User: The target is Multiubiquitin: MTEIASPHISTPRIMVLKVQPGTPPFRIVEIDGEMVCEATGITDVLQVAAVCGITVRDLDDPDVVRWVGGDKFTWLPH

The starting antibody Fv, numbered sequentially along each chain, is: VH: EVQLVESGAEVKKPGSSVKVSCKASGGIFSKFVISWVRQAPGQGLEWMGRIFVFFGTTRYAQKFQGRVTITADESTSTAYMELSSLRSEDTAVYYCARGKKMSITPRWHYWGQGTTVTVSS VL: QSALTQPASVSGSLGQSVTISCTGTSSNIGGGNPVSWYQQHPGKAPNLMIYDTNRASGVSNRFSGSKSGNTASLTISGLQAEDEADYYCSSRDSDYNAVFGGGTKLTVL

Folding the sequences together gives this model.
């Protein structure tokens, strides 16, 4: 069985970590592996990406953003 | 060149407040996360809190919650730390500090020169 | 009262090596959080020496950092007179607050 190599695998620059307890609850945003803010919604994610010069055409594009422990609509602890 | 320049020394009476400024240069001020660290005479370093300038959001050490307010003025590229209800134990050198990256990680390459605040009657 | 524990003092002779420890808990160093080391000479602001295992720009390769479990270590080899200073470790806790060790006075004999 032959493995198929992907010549264009990219690591997303933006990671949004799982919801953390807080007042209000928040998610850590990492850009290029650096923890850059405590986001409380997708607006914060878009704003910090813009500050870092990252164009986000689609928040669901796995080449752009990786969502950990919940999707882009998950902002409350379960 | 990157600099953090703090306001001058202050002598305060107990029960009053002090507001220390930290003018930042070298880079885009809105990207800065500015922390405040104090050091009492003969004592160690103590983190007081930080501000992420772009969001205007702050986090304070539990010990100072309710007495400390950290703010930033983007038009002057200046962060401020105000400590209220001063006591003699608040006599210290107050530093502002920041890292090279836009990050909440406590990795501070740049420090102000320190502001001596003396609280005495 | 420090969240991170450092020895109050260490000493070493010129040309020798010393190691300064910084011990935390699972809520800070033991949680995998990065550790930084600062050198402070009397009357001066702290100076960043090590962040994680990286040396800050302009810092001699005589300075190195390591971390295992709840403990981080700063090792200074080839001790010189100017290494005599106070040394602080820092990390962040599980609430994303910064924390410091109590500091270590290094005496060069």
């Amino acid at each position: 069985m032959t493995e198929i190599a992907s010549p264009h695998i990219s690591t997303p620059r933006i990671m949004v970590l799982k919801v953390q307890p807080g007042t209000p609850p928040f998610r850590i945003v990492e850009i290029d592996g650096e923890m850059v803010c405590e986001a409380t919604g997708i607006t914060d994610v878009l704003q910090v990406a813009a500050v870092c010069g990252i164009t986000v055409r689609d928040l669901d594009d796995p080449d752009v953003v990786r969502w950990v422990g919940g999707d882009k609509f998950t902002w409350l602890p379960h | 060149e990157v600099q953090l320049v703090e306001s001058g020394a202050e002598v305060k009476k107990p029960g009053s407040s002090v507001k220390v400024s930290c003018k930042a240069s070298g880079g885009i001020f809105s990207k800065f996360v500015i922390s405040w660290v104090r050091q009492a005479p003969g004592q160690g370093l103590e983190w007081m809190g930080r501000i992420f300038v772009f969001f205007g959001t702050t986090r304070y050490a539990q010990k100072f919650q309710g007495r400390v307010t950290i703010t930033a003025d983007e038009s002057t590229s200046t962060a401020y730390m105000e400590l209220s209800s001063l006591r003699s134990e608040d006599t210290a050198v107050y530093y502002c500090a920041r890292g090279k990256k836009m990050s909440i990680t406590p990795r501070w390459h740049y420090w102000g020169q320190g502001t001596t605040v003396t609280v005495s009657s | 009262q420090s969240a991170l524990t450092q020895p109050a003092s260490v000493s070493g002779s010129l040309g020798q090596s010393v190691t300064i420890s910084c011990t935390g808990t699972s809520s800070n160093i033991g949680g995998g959080n990065p550790v930084s080391w600062y050198q402070q000479h009397p009357g001066k602001a702290p100076n960043l020496m090590i962040y994680d295992t990286n040396r800050a720009s302009g810092v001699s390769n005589r300075f190195s950092g390591s971390k295992s479990g709840n403990t981080a270590s700063l090792t200074i080899s080839g001790l010189q007179a100017e290494d005599e200073a106070d040394y602080y470790c820092s990390s962040r806790d599980s609430d994303y607050n910064a924390v410091f060790g109590g500091g270590t006075k290094l005496t060069v004999l």

All structures and outcomes here are predicted, and none is measured.

In the first round, which direction does binding move with heavy-chain p.Arg50Glu and light-chain p.Tyr96Thr?

Expert: Downward, by prediction, so the start remains the incumbent. Heavy-chain Arg50 forms a salt bridge with target Glu38, while light-chain Tyr96 rests against target Phe26, Ile28 and Met35. The variant cannot be placed reliably. Charge repulsion and loss of the aromatic ring are both plausible causes.

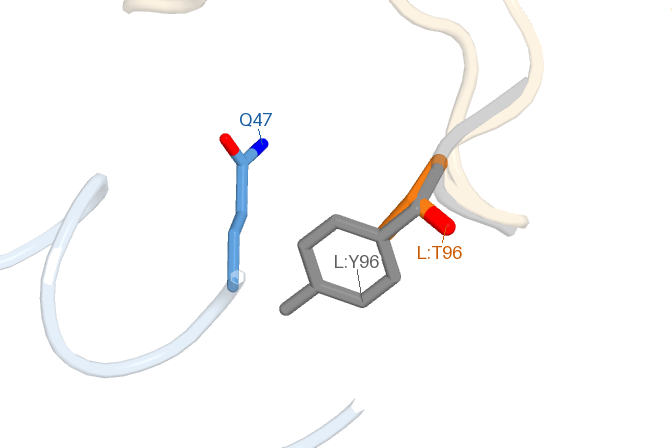
Light-chain p.Tyr96Thr is shown with target Gln47, the old binder overlaid on the new pose, with the old side chain gray, the new orange and the target blue. In every panel, a dashed line is a polar contact in that particular model; the description keeps to bonds found in a majority of the models.

User: Weaker or stronger: the binder with heavy-chain p.Phe55Tyr?

Expert: Weaker, as predicted binding goes. Phe55, in CDR-H2, lies against target Cys37, Asp44 and Val48, whereas the tyrosine variant has no dependable pose. The added hydroxyl may be hard to accommodate on this partly nonpolar patch.

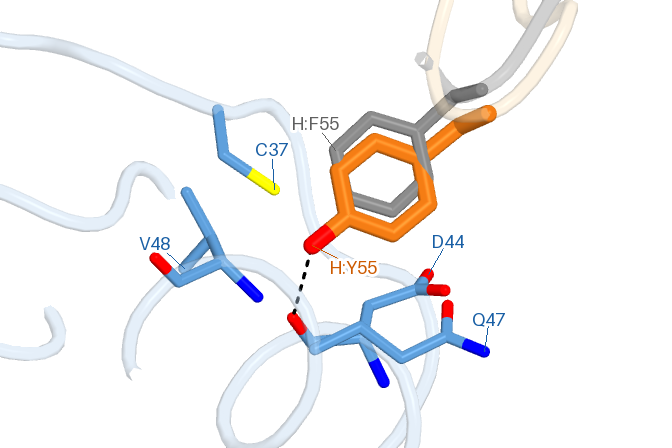
Heavy-chain p.Phe55Tyr is shown with target Cys37, Asp44, Gln47 and Val48.

User: Any binding benefit from heavy-chain p.Phe55Leu?

Expert: Yes, a large predicted benefit, making this the incumbent. Leucine keeps target Asp44 and Val48 and trades Cys37 for Gln47. Its smaller, branched side chain probably fits the target helix better than a flat ring. The gain comes despite heavy-chain Arg59 losing its salt bridge to target Glu38.

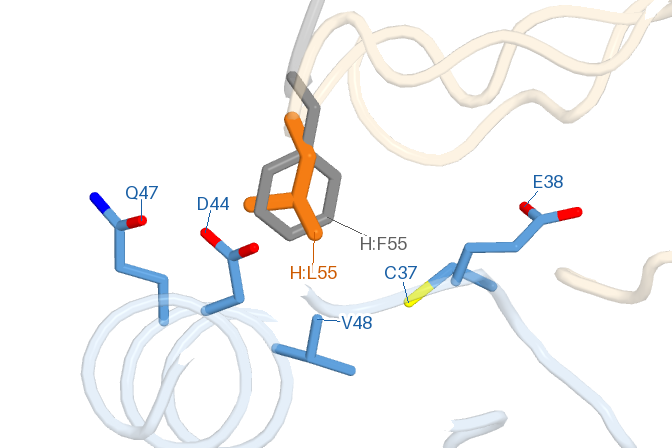
Heavy-chain p.Phe55Leu is shown with target Cys37, Glu38, Asp44, Gln47 and Val48.

User: Which way does binding move with heavy-chain p.Arg107Thr?

Expert: Nowhere; the prediction stays about flat, and the incumbent stands. Arg107, in CDR-H3, pairs with target Glu34, while threonine makes no lasting contact. That salt bridge appears dispensable.

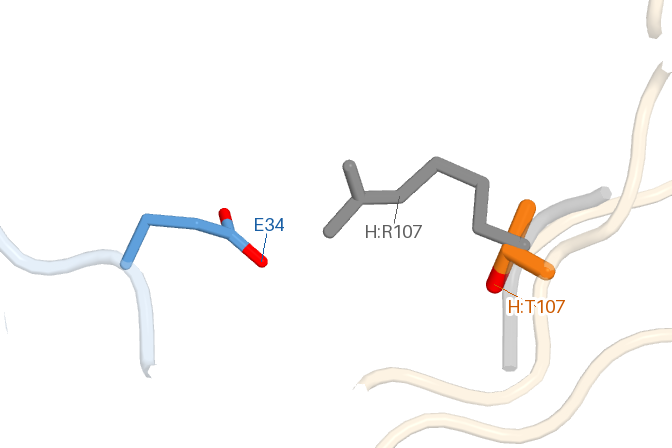
Heavy-chain p.Arg107Thr is shown with target Glu34.

User: Is the binder weaker or stronger with light-chain p.Tyr96Ser?

Expert: Weaker, in the prediction. The incumbent's CDR-L3 tyrosine covers target Gln20, Phe26, Ile28 and Met35. Serine retains only Phe26 among these and adds a hydrogen bond to target Glu38, which apparently cannot make up for the ring's broad coverage.

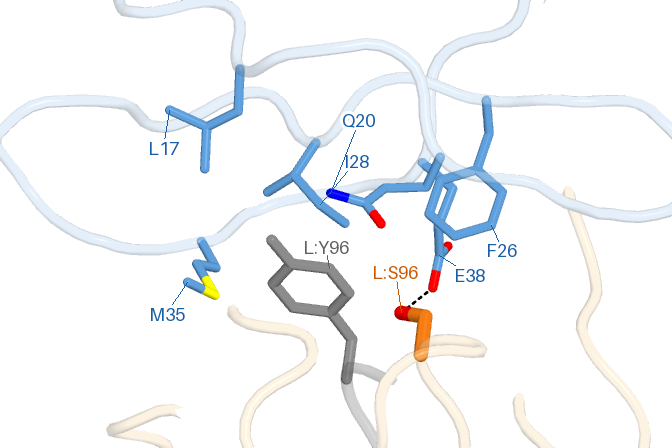
Light-chain p.Tyr96Ser is shown with target Gln20, Phe26, Ile28, Met35 and Glu38.

User: Any benefit from heavy-chain p.Arg50Lys and p.Lys101Asn with light-chain p.Arg92His?

Expert: None. The set is a large predicted liability. Heavy-chain Lys50 preserves the salt bridge to target Glu38, but Asn101 gives up the one to target Glu34, and light-chain His92 loses target Met35. CDR-H2 contacts also shift, with Leu55 leaving target Val48. No single replacement can be blamed.

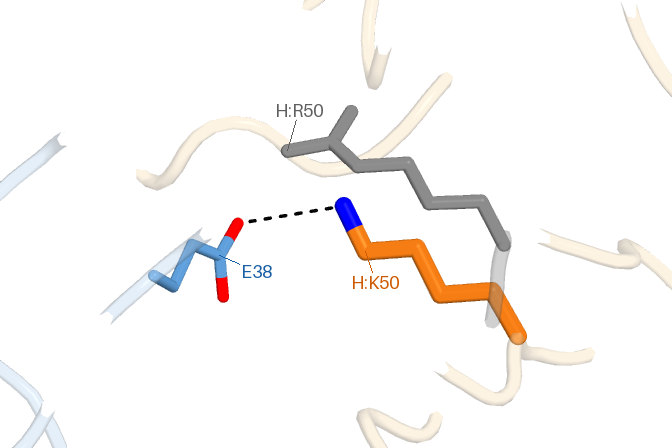
Heavy-chain p.Arg50Lys is shown with target Glu38.

User: Where does binding go with heavy-chain p.Ile104Arg, p.Thr105Pro and p.Arg107Gly?

Expert: Sharply downward, by prediction. In the incumbent's CDR-H3, Ile104 lies against target Met35 and their backbones share a hydrogen bond; Thr105 grazes that strand, and Arg107 pairs with target Glu34. The variant's placement is uncertain. Proline and glycine could reshape the loop, while arginine brings charge to a nonpolar contact.

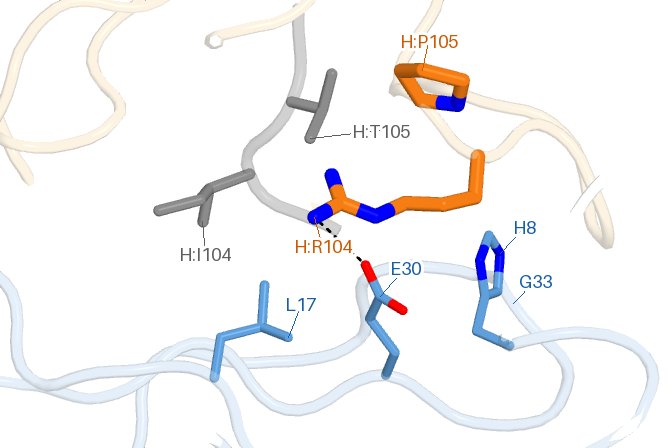
Heavy-chain p.Ile104Arg and p.Thr105Pro are shown with target His8, Leu17, Glu30 and Gly33, the old binder overlaid on the new pose.

User: Weaker or stronger with heavy-chain p.Lys31Glu and p.Phe54Met?

Expert: Stronger, the prediction says, and both carry forward. In CDR-H1, Glu31 still touches target Val51 but lacks lysine's hydrogen bond to its backbone. In CDR-H2, Met54 keeps target Gln47 and Val51 and adds Val48, while neighbouring Leu55 exchanges target Val48 for Cys37. Flexible methionine may follow the helix better, though this round isolates neither replacement.

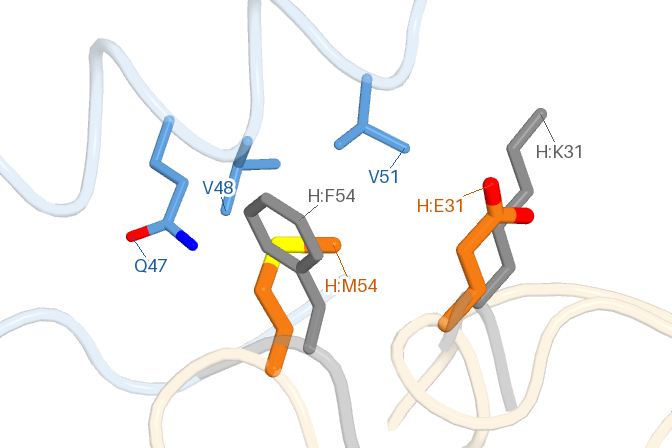
Heavy-chain p.Phe54Met and p.Lys31Glu are shown with target Gln47, Val48 and Val51.

User: Does binding benefit from heavy-chain p.Met102Tyr and p.Ile104Tyr with light-chain p.Tyr96Thr?

Expert: No. Together they are a major predicted liability. Heavy-chain Met102 meets target Val36 and Val51, and both heavy-chain Ile104 and light-chain Tyr96 meet target Met35. No trustworthy pose emerges for the variant. Bulky rings may crowd CDR-H3 against the target, and removing light-chain Tyr96 probably adds to the cost.

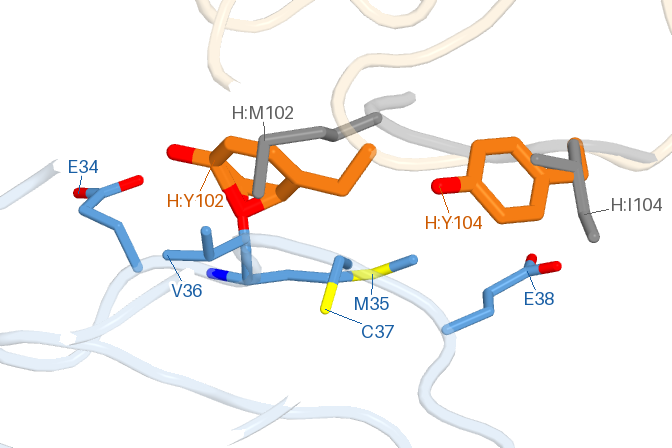
Heavy-chain p.Met102Tyr and p.Ile104Tyr are shown with target Glu34 through Glu38, the old binder overlaid on the new pose.

User: Which direction does binding take with heavy-chain p.Ile28Thr, p.Phe52Val and p.Met54Val?

Expert: Upward, as computed, giving a new incumbent. Heavy-chain position 28 has no stable contact before or after. Val52 keeps target Cys37, and Val54 keeps target Gln47 and Val51. Both release target Val48, which heavy-chain Leu55 and Met102 now reach, and heavy-chain Arg59 regains its bridge to target Glu38. Smaller side chains may let their neighbours settle, but the credit belongs to the set.

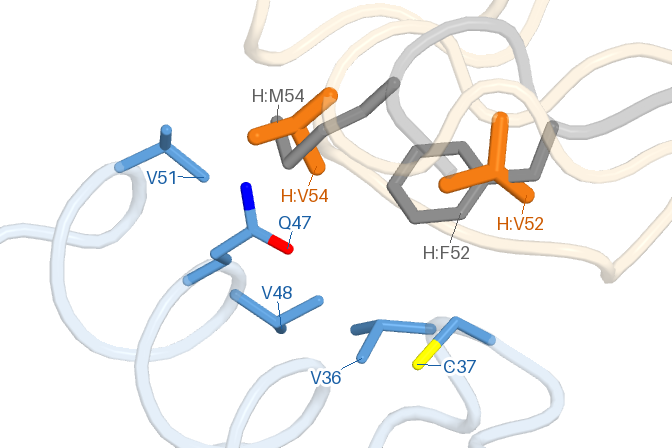
Heavy-chain p.Met54Val and p.Phe52Val are shown with target Val36, Cys37, Gln47, Val48 and Val51.

User: Weaker or stronger: the binder with light-chain p.Arg92Trp?

Expert: Neither, by prediction, so arginine stays. It only brushes target Met35, whereas tryptophan sits against it. Meanwhile heavy-chain Thr105 loses its hydrogen bond to target Glu34, perhaps offsetting the added contact.

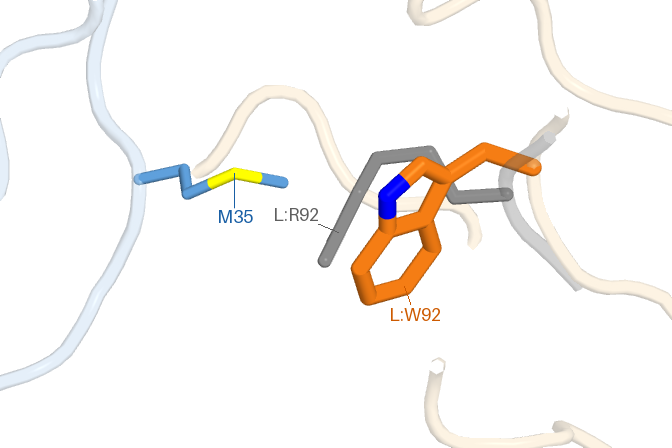
Light-chain p.Arg92Trp is shown with target Met35.

User: Any binding benefit from heavy-chain p.Arg59Lys?

Expert: No predicted benefit, no harm, and the incumbent holds. Lysine maintains the salt bridge from CDR-H2 to target Glu38, suggesting that either positive side chain serves.

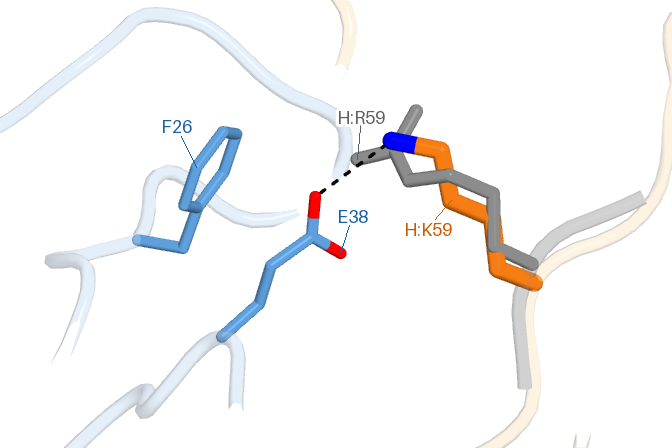
Heavy-chain p.Arg59Lys is shown with target Phe26 and Glu38.

User: Which way does binding move with heavy-chain p.Val33Ile, p.Thr57His and p.Ser103Leu?

Expert: Nowhere much in the prediction, so none is kept. Ile33, like valine, only skims target Val36. His57 gains a hydrogen bond to the backbone of target Glu38 and touches Thr40. Leu103 stays against target Glu34, but the hydrogen bonds to it from heavy-chain positions 103 and 105 disappear. Gains and losses may cancel.

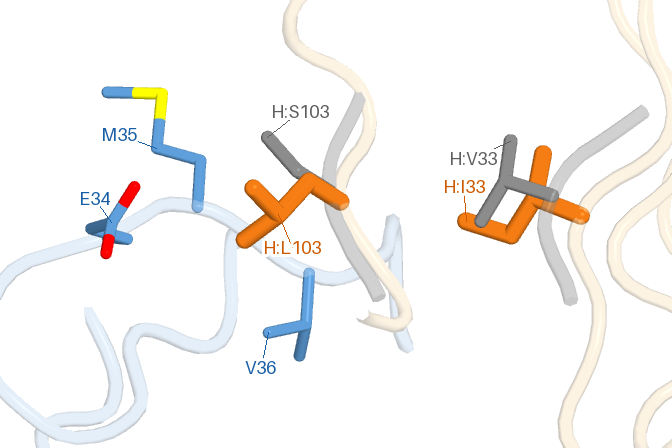
Heavy-chain p.Ser103Leu and p.Val33Ile are shown with target Glu34, Met35 and Val36.

User: Weaker or stronger with heavy-chain p.Val54Leu and p.Met102Leu?

Expert: Neither; modelled binding is similar, and the incumbent remains. Leu54 adds target Val48 to Gln47 and Val51, while Leu102 meets target Val36 and Val48 just as methionine does. Both positions seem to tolerate similar nonaromatic, hydrophobic side chains.

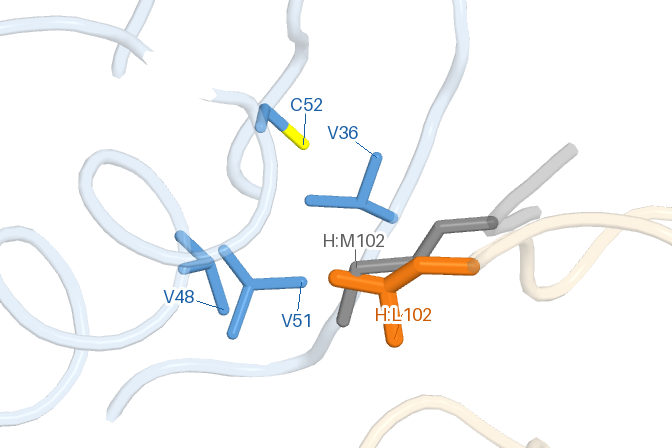
Heavy-chain p.Met102Leu is shown with target Val36, Val48, Val51 and Cys52.

User: Any benefit from heavy-chain p.Ser103Phe with light-chain p.Arg92Ser?

Expert: None. The pair is a severe predicted liability. Heavy-chain Ser103 hydrogen-bonds to target Glu34, and light-chain Arg92 grazes target Met35; the variant has no reliable placement. Since the Leu103 variant tolerates losing that bond, phenylalanine's bulk or an indirect effect of light-chain Ser92 seems a likelier cause.

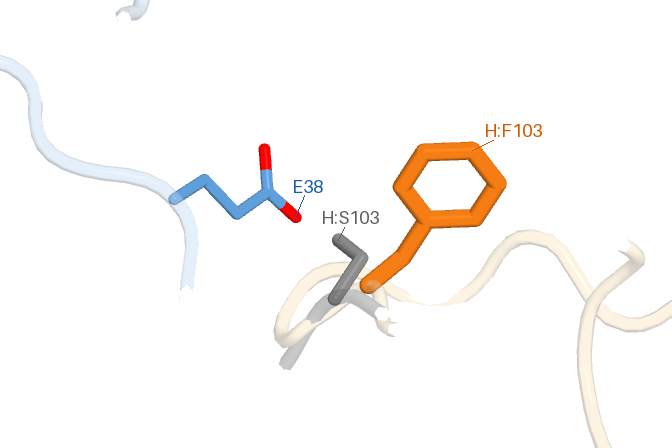
Heavy-chain p.Ser103Phe is shown with target Glu38, the old binder overlaid on the new pose.

User: Which direction does binding move with heavy-chain p.Leu55Lys?

Expert: Steeply downward, by prediction. Leucine nestles among target Cys37, Asp44, Gln47 and Val48. Lysine forms a salt bridge with Asp44 but abandons the rest, and the charge pair is apparently a poor substitute for that close fit.

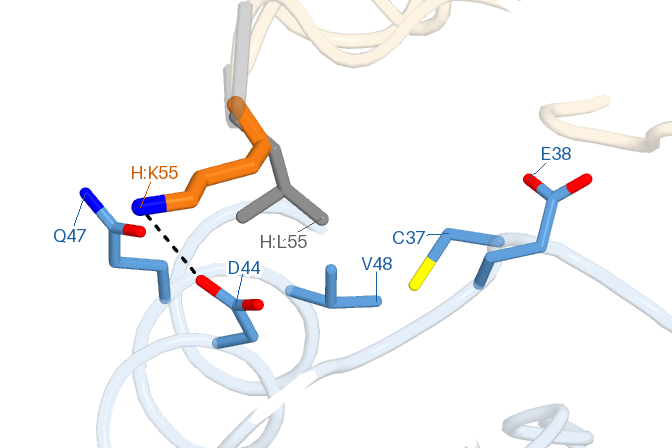
Heavy-chain p.Leu55Lys is shown with target Cys37, Glu38, Asp44, Gln47 and Val48.

User: Which design ranks best overall?

Expert: The one carrying heavy-chain p.Ile28Thr, p.Lys31Glu, p.Phe52Val, p.Phe54Val and p.Phe55Leu. Its predicted binding is far better than the start's, and its interface is modelled with confidence.

Its sequence is: VH: EVQLVESGAEVKKPGSSVKVSCKASGGTFSEFVISWVRQAPGQGLEWMGRIVVVLGTTRYAQKFQGRVTITADESTSTAYMELSSLRSEDTAVYYCARGKKMSITPRWHYWGQGTTVTVSS VL: QSALTQPASVSGSLGQSVTISCTGTSSNIGGGNPVSWYQQHPGKAPNLMIYDTNRASGVSNRFSGSKSGNTASLTISGLQAEDEADYYCSSRDSDYNAVFGGGTKLTVL

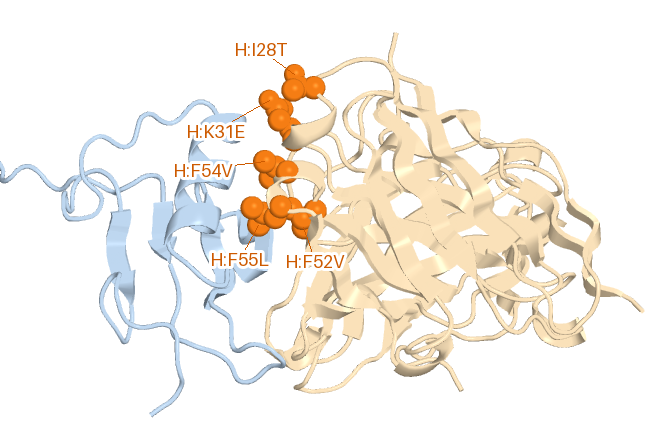
The whole final complex shows the target in pale blue and the binder in pale orange, with side chains that differ from the start as orange spheres.

User: What does this target want from a binder?

Expert: The predictions favor modestly sized hydrophobic side chains against the target's Asp44 to Val51 helical surface and nearby Val36 and Cys37. Leucine at heavy-chain 55 is the clearest case, outranking phenylalanine, tyrosine and lysine. Valine at heavy-chain 52, valine or leucine at 54, and methionine or leucine at 102 also suit, though that evidence comes from combined replacements.

They also favor keeping light-chain Tyr96 over target Phe26, Ile28 and Met35. The best design retains positive charges at heavy-chain 50 and 59 beside target Glu38, and heavy-chain Ile104 paired with the backbone of target Met35. Individual polar contacts to target Glu34 look more negotiable.

Combinations that reverse the charge at heavy-chain 50, put aromatic rings at 102 to 104, or bring Arg104, Pro105 and Gly107 into CDR-H3 fare poorly in the predictions, as does trading broad nonpolar contact for a lone hydrogen bond or salt bridge.